# Side-chain changes in a minibinder against BsSco

The target was BsSco, from Bacteroidota.

Target sequence: MKMRGIYALFLLLGMIACQTKEKPEIVTIGKAPSFTFTNQNNQTINNETYAGMVYVVDFFFTDCPTICPVMTNNMVKIQNELKDKNVGFASFSINPEEDTPEVLKAYAQKKGATSANWHFLTGEVDAIYDLSNKGFNLHVEEVAGDIHRFEHSGLFALIDQHGNIVSRKGKDGKPIIYYNGLNDSQVKMLIEDIKSLIE

Starting 80-residue binder: PPKSYDDMTPAQRAYFDRQLKGVQYRNYLRGYRFYLYDRLAEIDDKDSPEAQKIQKEIEESKQEHKKQLAADKADAARNQ

Structure prediction before any mutation:
């Protein structure tokens, strides 16, 4: 054993390569809920629009004063980093009565949300609230008189090519469930996990 | 609206920090409980050590969520 320094070096390099190639485990945590809504181009969008595609889900509204500008900028960052990949985005408005298809189109153009696979979705308010609260288990509530108007999630959900909601396991071995769209390191983590899914 | 965190007023930063830390943590705790309910539903023996561990985690998540909600409401009241 001591006489084979070249073999010890190969073993050490093999161990280093193995350690550097270790990927975070991604686990299924549920199935994406069924949805049907209208996008910024007056097109009907449902789960089949994203068939075979990895996509990211968030909940927003165009008149959001604080967190949505940051969330949308981070979603545009994901779009731009992955522009050559078959990746989708579904952004559901929690204020659909004001966020008409025309308003959403102007918003998408203003923000640089240019991917053909990025749909800004509007429709019945109760259906969008049920999708968030019951489908994704993400709290949304209208708060009367509040300048922010709504309590809602800044989290991004990741959907794999099979329509499953997936999550990275954190260092504690627990799924993180969703990605914090306000947190730069978790947005970076989401980009890495999307790349891992699409290979 | 501000272009970035650095352009925010102190009140806007307080709201943003609450959203970043408190509100997203409550959303995580909610999502994790529903994941645990699904895991528990797949276990036939609800008295098994595995099922008991999941039930304990569900209860801990509920208590932590309640604690964080109270803290976030108190913080919001201070910044109105």
């Amino acid at each position: 054993m001591k006489m084979r320094g070249i073999y010890a070096l190969f073993l050490l390099l093999g161990m280093i390569a193995c350690q550097t190639k270790e990927k975070p485990e991604i686990v299924t945590i549920g199935k994406a809920p069924s949805f049907t809504f209208t996008n910024q181009n007056n097109q009907t969008i449902n789960n089949e629009t994203y068939a075979g595609m990895v996509y990211v889900v968030d909940f927003f509204f165009t008149d959001c004063p604080t967190i949505c500008p940051v969330m949308t900028n981070n979603m545009v960052k994901i779009q731009n980093e992955l522009k050559d990949k078959n990746v989708g985005f579904a952004s559901f408005s929690i204020n659909p009565e004001e966020d008409t298809p025309e308003v959403l189109k102007a918003y998408a153009q203003k923000k640089g949300a240019t991917s053909a696979n990025w749909h800004f979705l509007t429709g019945e308010v109760d259906a969008i609230y049920d999708l968030s609260n019951k489908g994704f288990n993400l709290h949304v509530e209208e708060v009367a008189g509040d300048i922010h108007r709504f309590e809602h999630s800044g989290l991004f959900a990741l959907i794999d090519q099979h329509g499953n909601i997936v999550s990275r396991k954190g260092k504690d071995g627990k799924p993180i469930i969703y990605y914090n769209g306000l947190n730069d390191s978790q947005v970076k983590m989401l980009i890495e996990d999307i790349k891992s899914l699409i290979e | 609206p501000p272009k970035s965190y650095d352009d925010m007023t102190p009140a806007q930063r307080a709201y943003f920090d609450r959203q970043l830390k408190g509100v997203q943590y409550r959303n995580y705790l909610r999502g994790y409980r529903f994941y645990l309910y699904d895991r528990l539903a797949e276990i036939d023996d609800k008295d098994s050590p595995e099922a008991q561990k999941i039930q304990k985690e569900i209860e801990e998540s509920k208590q932590e969520h309640k604690k964080q909600l109270a803290a976030d409401k108190a913080d919001a009241a201070r910044n109105q």

Every structure described here, and every effect on binding, was computed rather than measured.

## Tyr35Gly and Asp38Pro

Against the starting design, the Tyr35Gly/Asp38Pro candidate lost heavily on predicted affinity. In the binder's first helix, Tyr35 had rested on target Ile29, Pro175 and Ile177, while Asp38 only grazed Ile29. The candidate could not be placed reliably on the target. Glycine removes the aromatic ring, and both new residues destabilize helices, so either change could have been responsible.

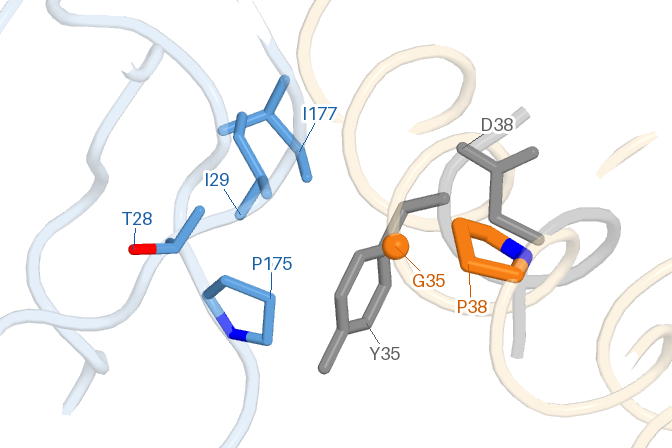
Tyr35Gly and Asp38Pro overlaid on the earlier pose near target Ile29, Pro175 and Ile177, with old side chains gray, new ones orange and target residues blue. Here and below, any dashes link polar atoms that lie close in one sampled model; the text follows the consensus of the predictions, so the two can differ.

## Glu57Lys

Glu57Lys came out far behind the starting design in predicted binding. Glu57, in the binder's second helix, had formed a salt bridge with target Lys174. No dependable binding mode emerged, plausibly because the change replaced that attraction with two facing positive charges.

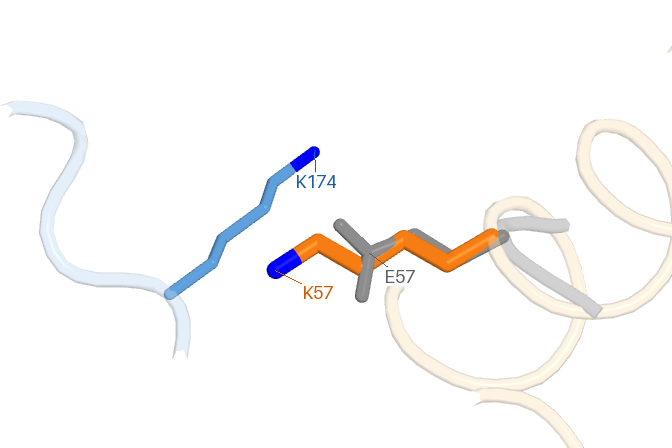
Glu57Lys overlaid on the earlier pose beside target Lys174.

## Met8Leu and Tyr32Leu

The computed effect of Met8Leu with Tyr32Leu was strongly negative for binding. Met8, in a binder loop, had touched target Thr66, and Tyr32, in the first helix, had covered target Lys174, Pro175 and Ile177. The new complex was too uncertain to read. Leucine may be a poor substitute for a broad ring, but the two changes were not separated.

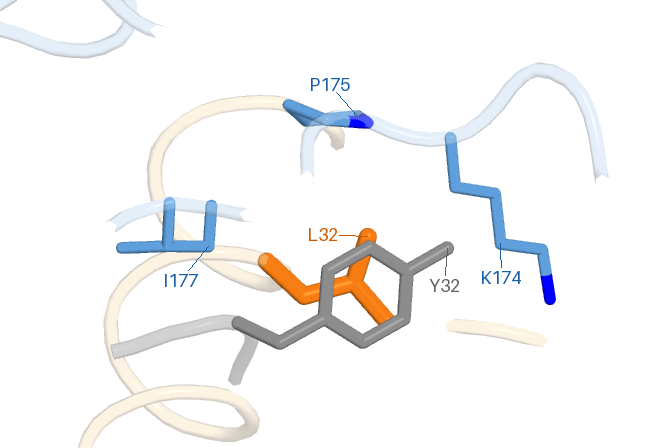
Tyr32Leu near target Lys174, Pro175 and Ile177.

## Gln24Lys

Gln24Lys was predicted to be a much worse binder than the starting design. From the first helix, Gln24 had hydrogen-bonded to the backbone of target Gly154 and lain against Leu155 and Asn180. The candidate had no well-defined pose, perhaps because this closely packed site could not accommodate a charge.

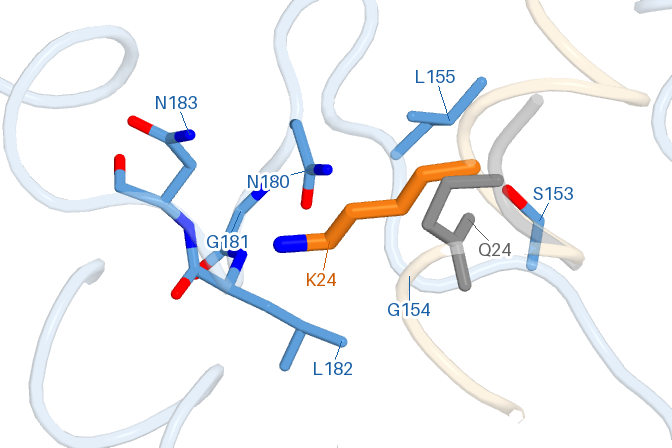
Gln24Lys overlaid on the earlier pose near target Gly154, Leu155 and Asn180.

## Phe34Ala

With Phe34Ala, predicted binding fell sharply from the starting level. The first-helix ring had leaned on target Asn137, and without it no reliable complex was obtained. A methyl group probably offered too little surface for packing.

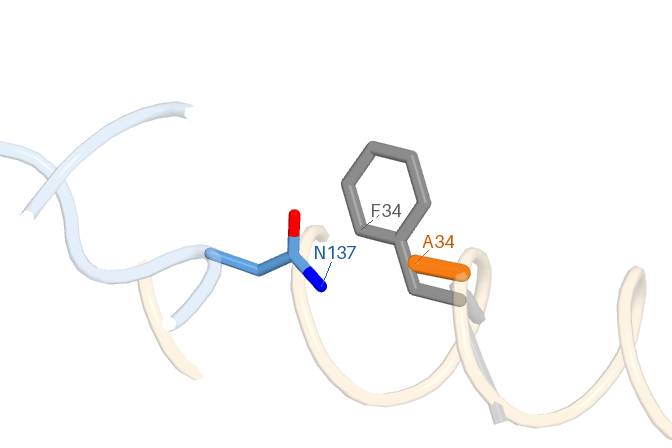
Phe34Ala overlaid on the earlier pose beside target Asn137.

## Gln12His

Gln12His likely made the binder far looser than the starting design. Gln12, early in the first helix, had only brushed target Thr66, yet the candidate's placement became uncertain. So marginal a contact did not explain the loss.

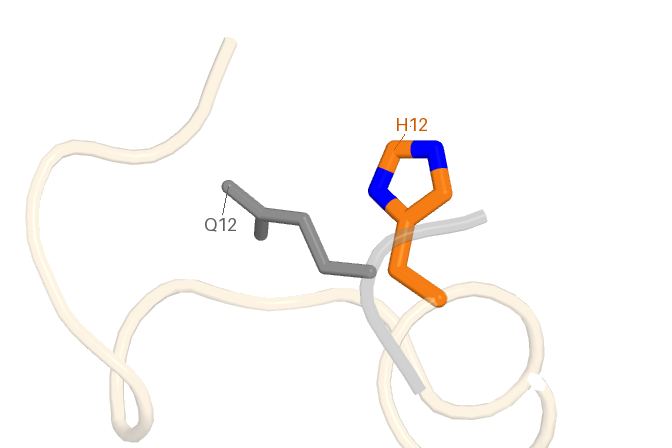
Gln12His overlaid on the earlier pose, with no target residue close enough to be drawn.

## Arg30Lys and Tyr32Ser

Against the starting design, Arg30Lys with Tyr32Ser lost by a wide margin on predicted affinity. Arg30, in the first helix, had hydrogen-bonded to the backbone of target Asn133 and Asn137. No trustworthy pose remained. Lysine keeps the charge with fewer hydrogen-bonding options, while serine removes the ring that lay on target Pro175; their separate costs were unknown.

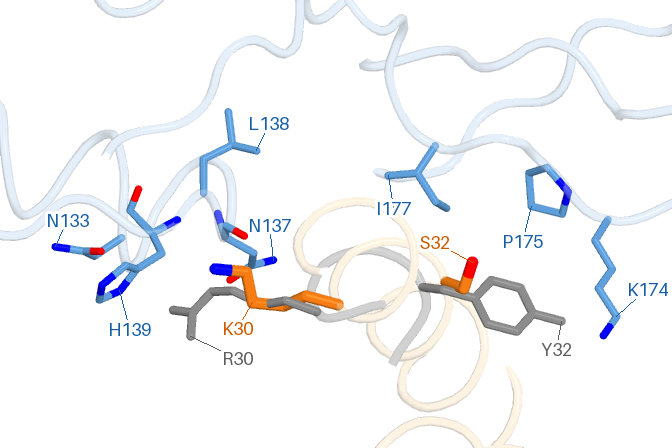
Arg30Lys and Tyr32Ser overlaid on the earlier pose near target Asn133, Asn137, Pro175 and Ile177.

## Gln19Arg

Gln19Arg came out ahead of the starting design in predicted binding and became the current lead. Gln19, in the first helix, had contacted target Ile67, whereas the longer, positive arginine formed a salt bridge with target Glu151.

The pose also shifted. Binder Leu20 gained target Ile67 and Ser153, and binder Val23 reached target His139. Binder Met8 and Tyr15 left target Thr66, and Tyr15 also left His148. The gain may have reflected this repacking as much as the charge pair.

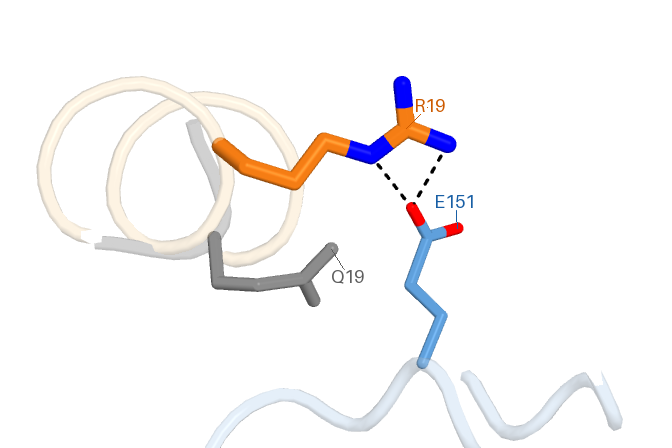
Gln19Arg beside target Glu151, with the old binder overlaid on the new pose.

## Pro2Phe and Tyr32Asp

Relative to the current lead, Pro2Phe with Tyr32Asp was computed to be strongly negative for binding. In the binder's N-terminal loop, Phe2 packed on target Ile147, which proline had scarcely reached. Asp32 paired with target Lys174 but gave up the tyrosine's packing on Lys174 and Pro175, and contacts shifted around binder residues 20 to 27. A salt bridge may not have compensated for the ring, although Tyr32 was never changed alone.

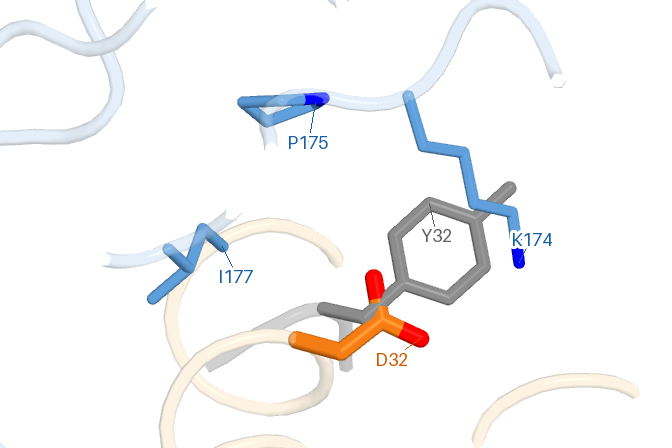
Tyr32Asp near target Lys174, Pro175 and Ile177.

## Asn27Asp

Asn27Asp was predicted to be a much worse binder than the current lead. Asn27, in the first helix, had hydrogen-bonded to the backbone of target Asn137 and His139 and touched Leu138 and Leu155. Aspartate kept only Leu138, and binder Gln24 lost its bond to the backbone of target Ser153. In this setting, the carboxylate may have been costly because it lacked hydrogen-bonding partners.

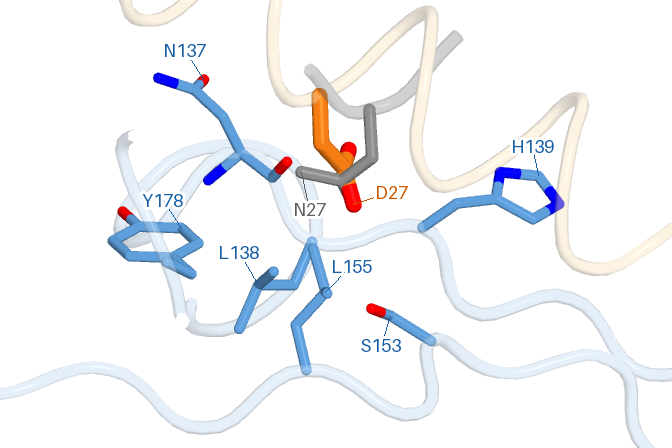
Asn27Asp near target Asn137, Leu138, His139 and Leu155.

## Lys3Arg and Glu57Tyr

With Lys3Arg and Glu57Tyr together, predicted binding dropped far below the current lead. Lys3, in the binder's opening loop, had only skimmed target Pro65, Thr66 and Ile147, while Glu57 had paired with target Lys174. No credible pose was found. Loss of that pair would fit the Glu57Lys result, though Lys3Arg could have contributed.

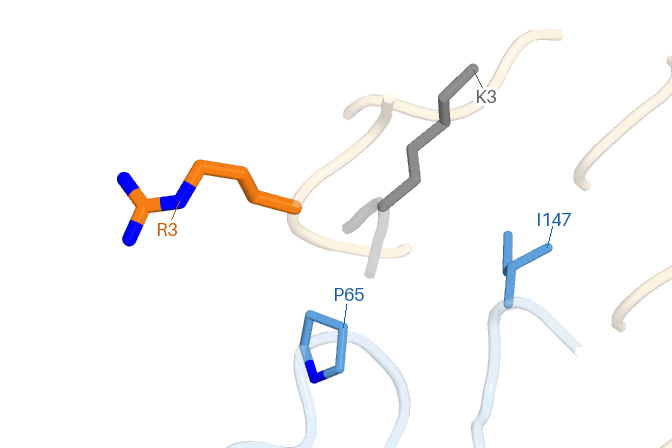
Lys3Arg overlaid on the earlier pose near target Pro65 and Ile147.

## Phe16Tyr

Phe16Tyr likely made the binder tighter, and it joined Gln19Arg in the current lead. The first-helix ring kept its packing on target Thr66, Ile67 and His148 and added a hydrogen bond to Thr66. The hydroxyl plausibly suited this partly polar patch. Binder Arg30 gained a backbone bond to target Asn137 as binder Asn27 lost one. The Arg19 salt bridge and the Val23 contact with target His139 also disappeared.

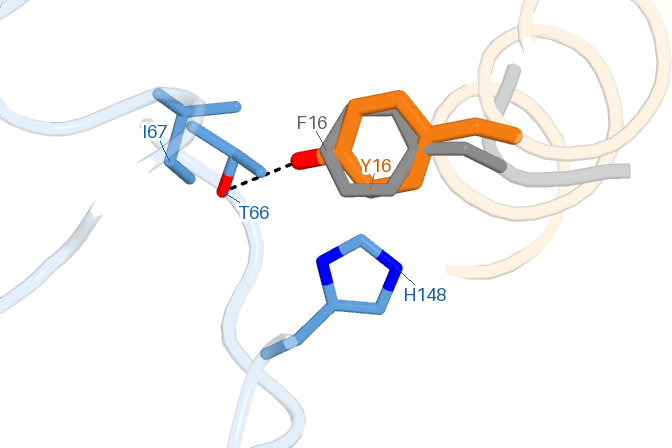
Phe16Tyr near target Thr66, Ile67 and His148.

## Asn27Phe

Against the current lead, Asn27Phe lost on predicted affinity. Phenylalanine lay across target Asn137, Leu138 and His139 and bonded to Asn137 through its own backbone, but the asparagine's bond to the His139 backbone was gone. Binder Arg30 also lost its bond to the Asn137 backbone, although it gained another to that residue and the Arg19 salt bridge returned. The site appeared to prefer a small, hydrogen-bonded side chain to extra bulk.

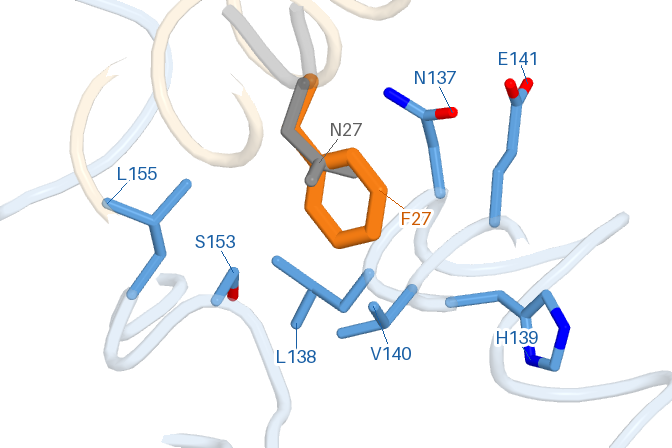
Asn27Phe near target Asn137, Leu138 and His139.

## Tyr35Phe

Tyr35Phe came out about level with the current lead in predicted binding and was not retained. Both rings sat on target Ile29 and Pro175, suggesting that this nonpolar patch had little use for the hydroxyl.

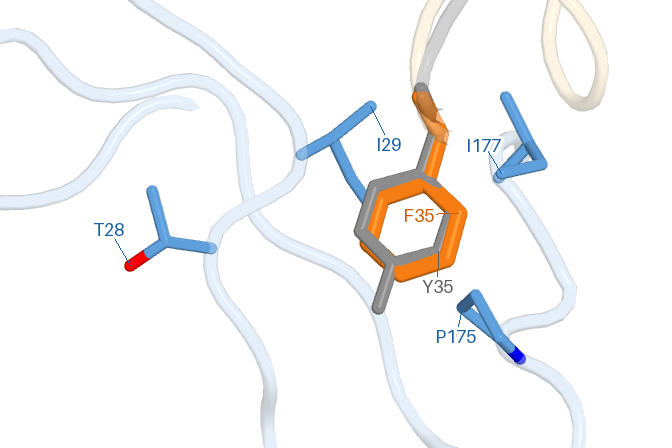
Tyr35Phe near target Ile29, Pro175 and Ile177.

## Tyr16Val

The computed effect of Tyr16Val was negative for binding relative to the current lead. Valine still touched target Thr66 and His148 but lost the Thr66 hydrogen bond and the Ile67 contact, probably because it was shorter and had no hydroxyl. A restored Arg19 salt bridge and a new bond from binder Asn27 to target Ser153 did not make up the difference.

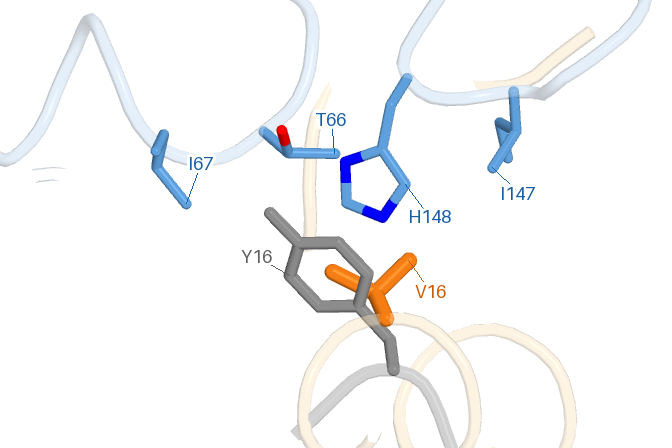
Tyr16Val near target Thr66, Ile67 and His148.

## Asn27Asp and Asp38Asn

Asn27Asp with Asp38Asn was predicted to be a better binder, and both changes entered the current lead. Asp27 kept the asparagine's Leu138 contact and His139 backbone bond on the target, adding packing on His139 and a hydrogen bond to Ser153. Asn38 bonded to the backbone of target Ile29, which aspartate had barely reached; an amide can donate a hydrogen bond where a carboxylate cannot. Binder Phe34 moved from target Asn137 to Ile29, Val23 regained target His139, and the Arg19 salt bridge returned.

Unlike in the earlier Asn27Asp candidate, the carboxylate now had partners. Both Tyr16 and Asn38 were new since then, so no single change could be credited.

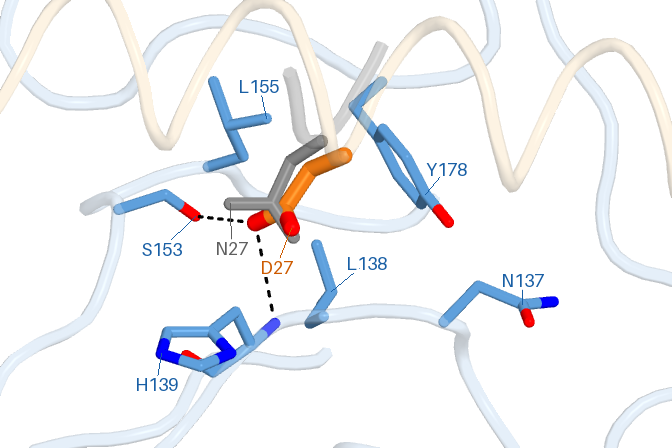
Asn27Asp near target Leu138, His139 and Ser153.

## Pro2Asp and Arg30Ile

With Pro2Asp and Arg30Ile, predicted binding was roughly flat, and the current lead stood. Binder position 2 traded packing on target Ile147 for proximity to the like-charged target Asp63. Ile30 still touched target Asn137 but lost the arginine's backbone bonds to Asn133 and Asn137. The contacts did not explain the tie, which suggested that those bonds were dispensable here.

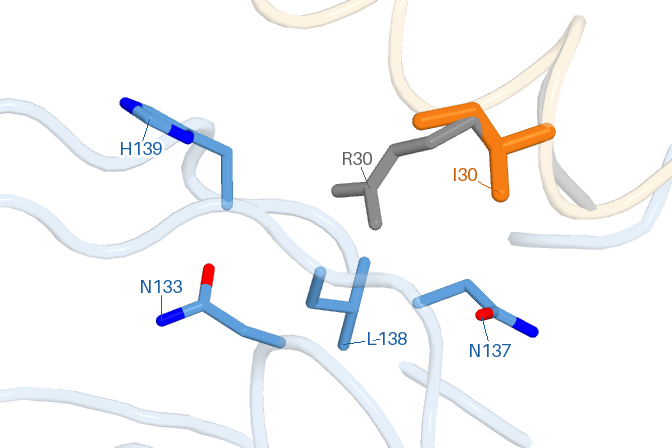
Arg30Ile near target Asn133 and Asn137.

## Gln24Met

Gln24Met likely made the binder neither tighter nor looser than the current lead, and was not kept. Glutamine had bonded to the backbone of target Ser153 and packed on Ser153 and Leu155; methionine instead lay against Gly154, Leu155 and Leu182. Binder Pro2 lost target Ile147, and binder Leu20 lost target Ser153. Nonpolar packing seemed to substitute for the hydrogen bond, consistent with charge having been the difficulty with lysine.

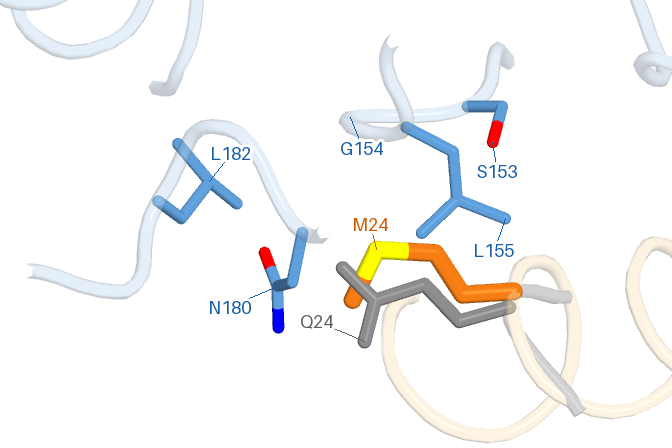
Gln24Met near target Ser153, Gly154, Leu155 and Leu182.

## Final design

The best design carried Phe16Tyr, Gln19Arg, Asn27Asp and Asp38Asn. It was predicted to bind far better than the starting design, with a confidently modelled interface.

Final sequence: PPKSYDDMTPAQRAYYDRRLKGVQYRDYLRGYRFYLYNRLAEIDDKDSPEAQKIQKEIEESKQEHKKQLAADKADAARNQ

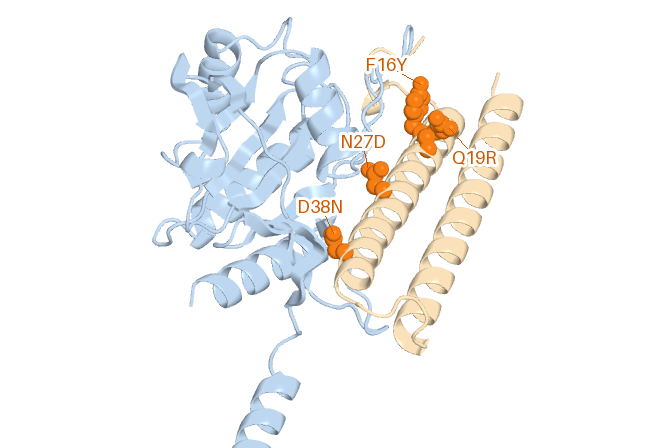
The final complex, with the target pale blue, the binder pale orange and side chains that differ from the start as orange spheres.

## What the predictions favored against BsSco

The binder's first helix carried most of the interface. The predictions favored keeping rings at binder positions 32, 34 and 35, against the target surface around Ile29, Pro175 and Ile177. Tyrosine and phenylalanine served equally at 35, while the evidence at 32 came only from paired changes. Binder Leu20, Val23 and Tyr28 supplied further packing but were never varied.

At binder position 16, tyrosine was preferred to phenylalanine or valine, although the final model showed only its contact with target His148. Arginine was favored at 19, near target Glu151, though their salt bridge did not consistently track the outcomes. Position 24 accepted an uncharged glutamine or methionine. Position 27 suited a small polar residue bonded to target His139, with aspartate favored only alongside Tyr16 and Asn38, the latter reaching the backbone of target Ile29. Glutamate at 57, opposite target Lys174 in earlier models, appeared worth keeping.

The predictions argued against lysine at binder positions 24 and 57, histidine at 12, alanine at 34, phenylalanine at 27, an unpartnered charge at 27, and the combination of glycine and proline within the first helix.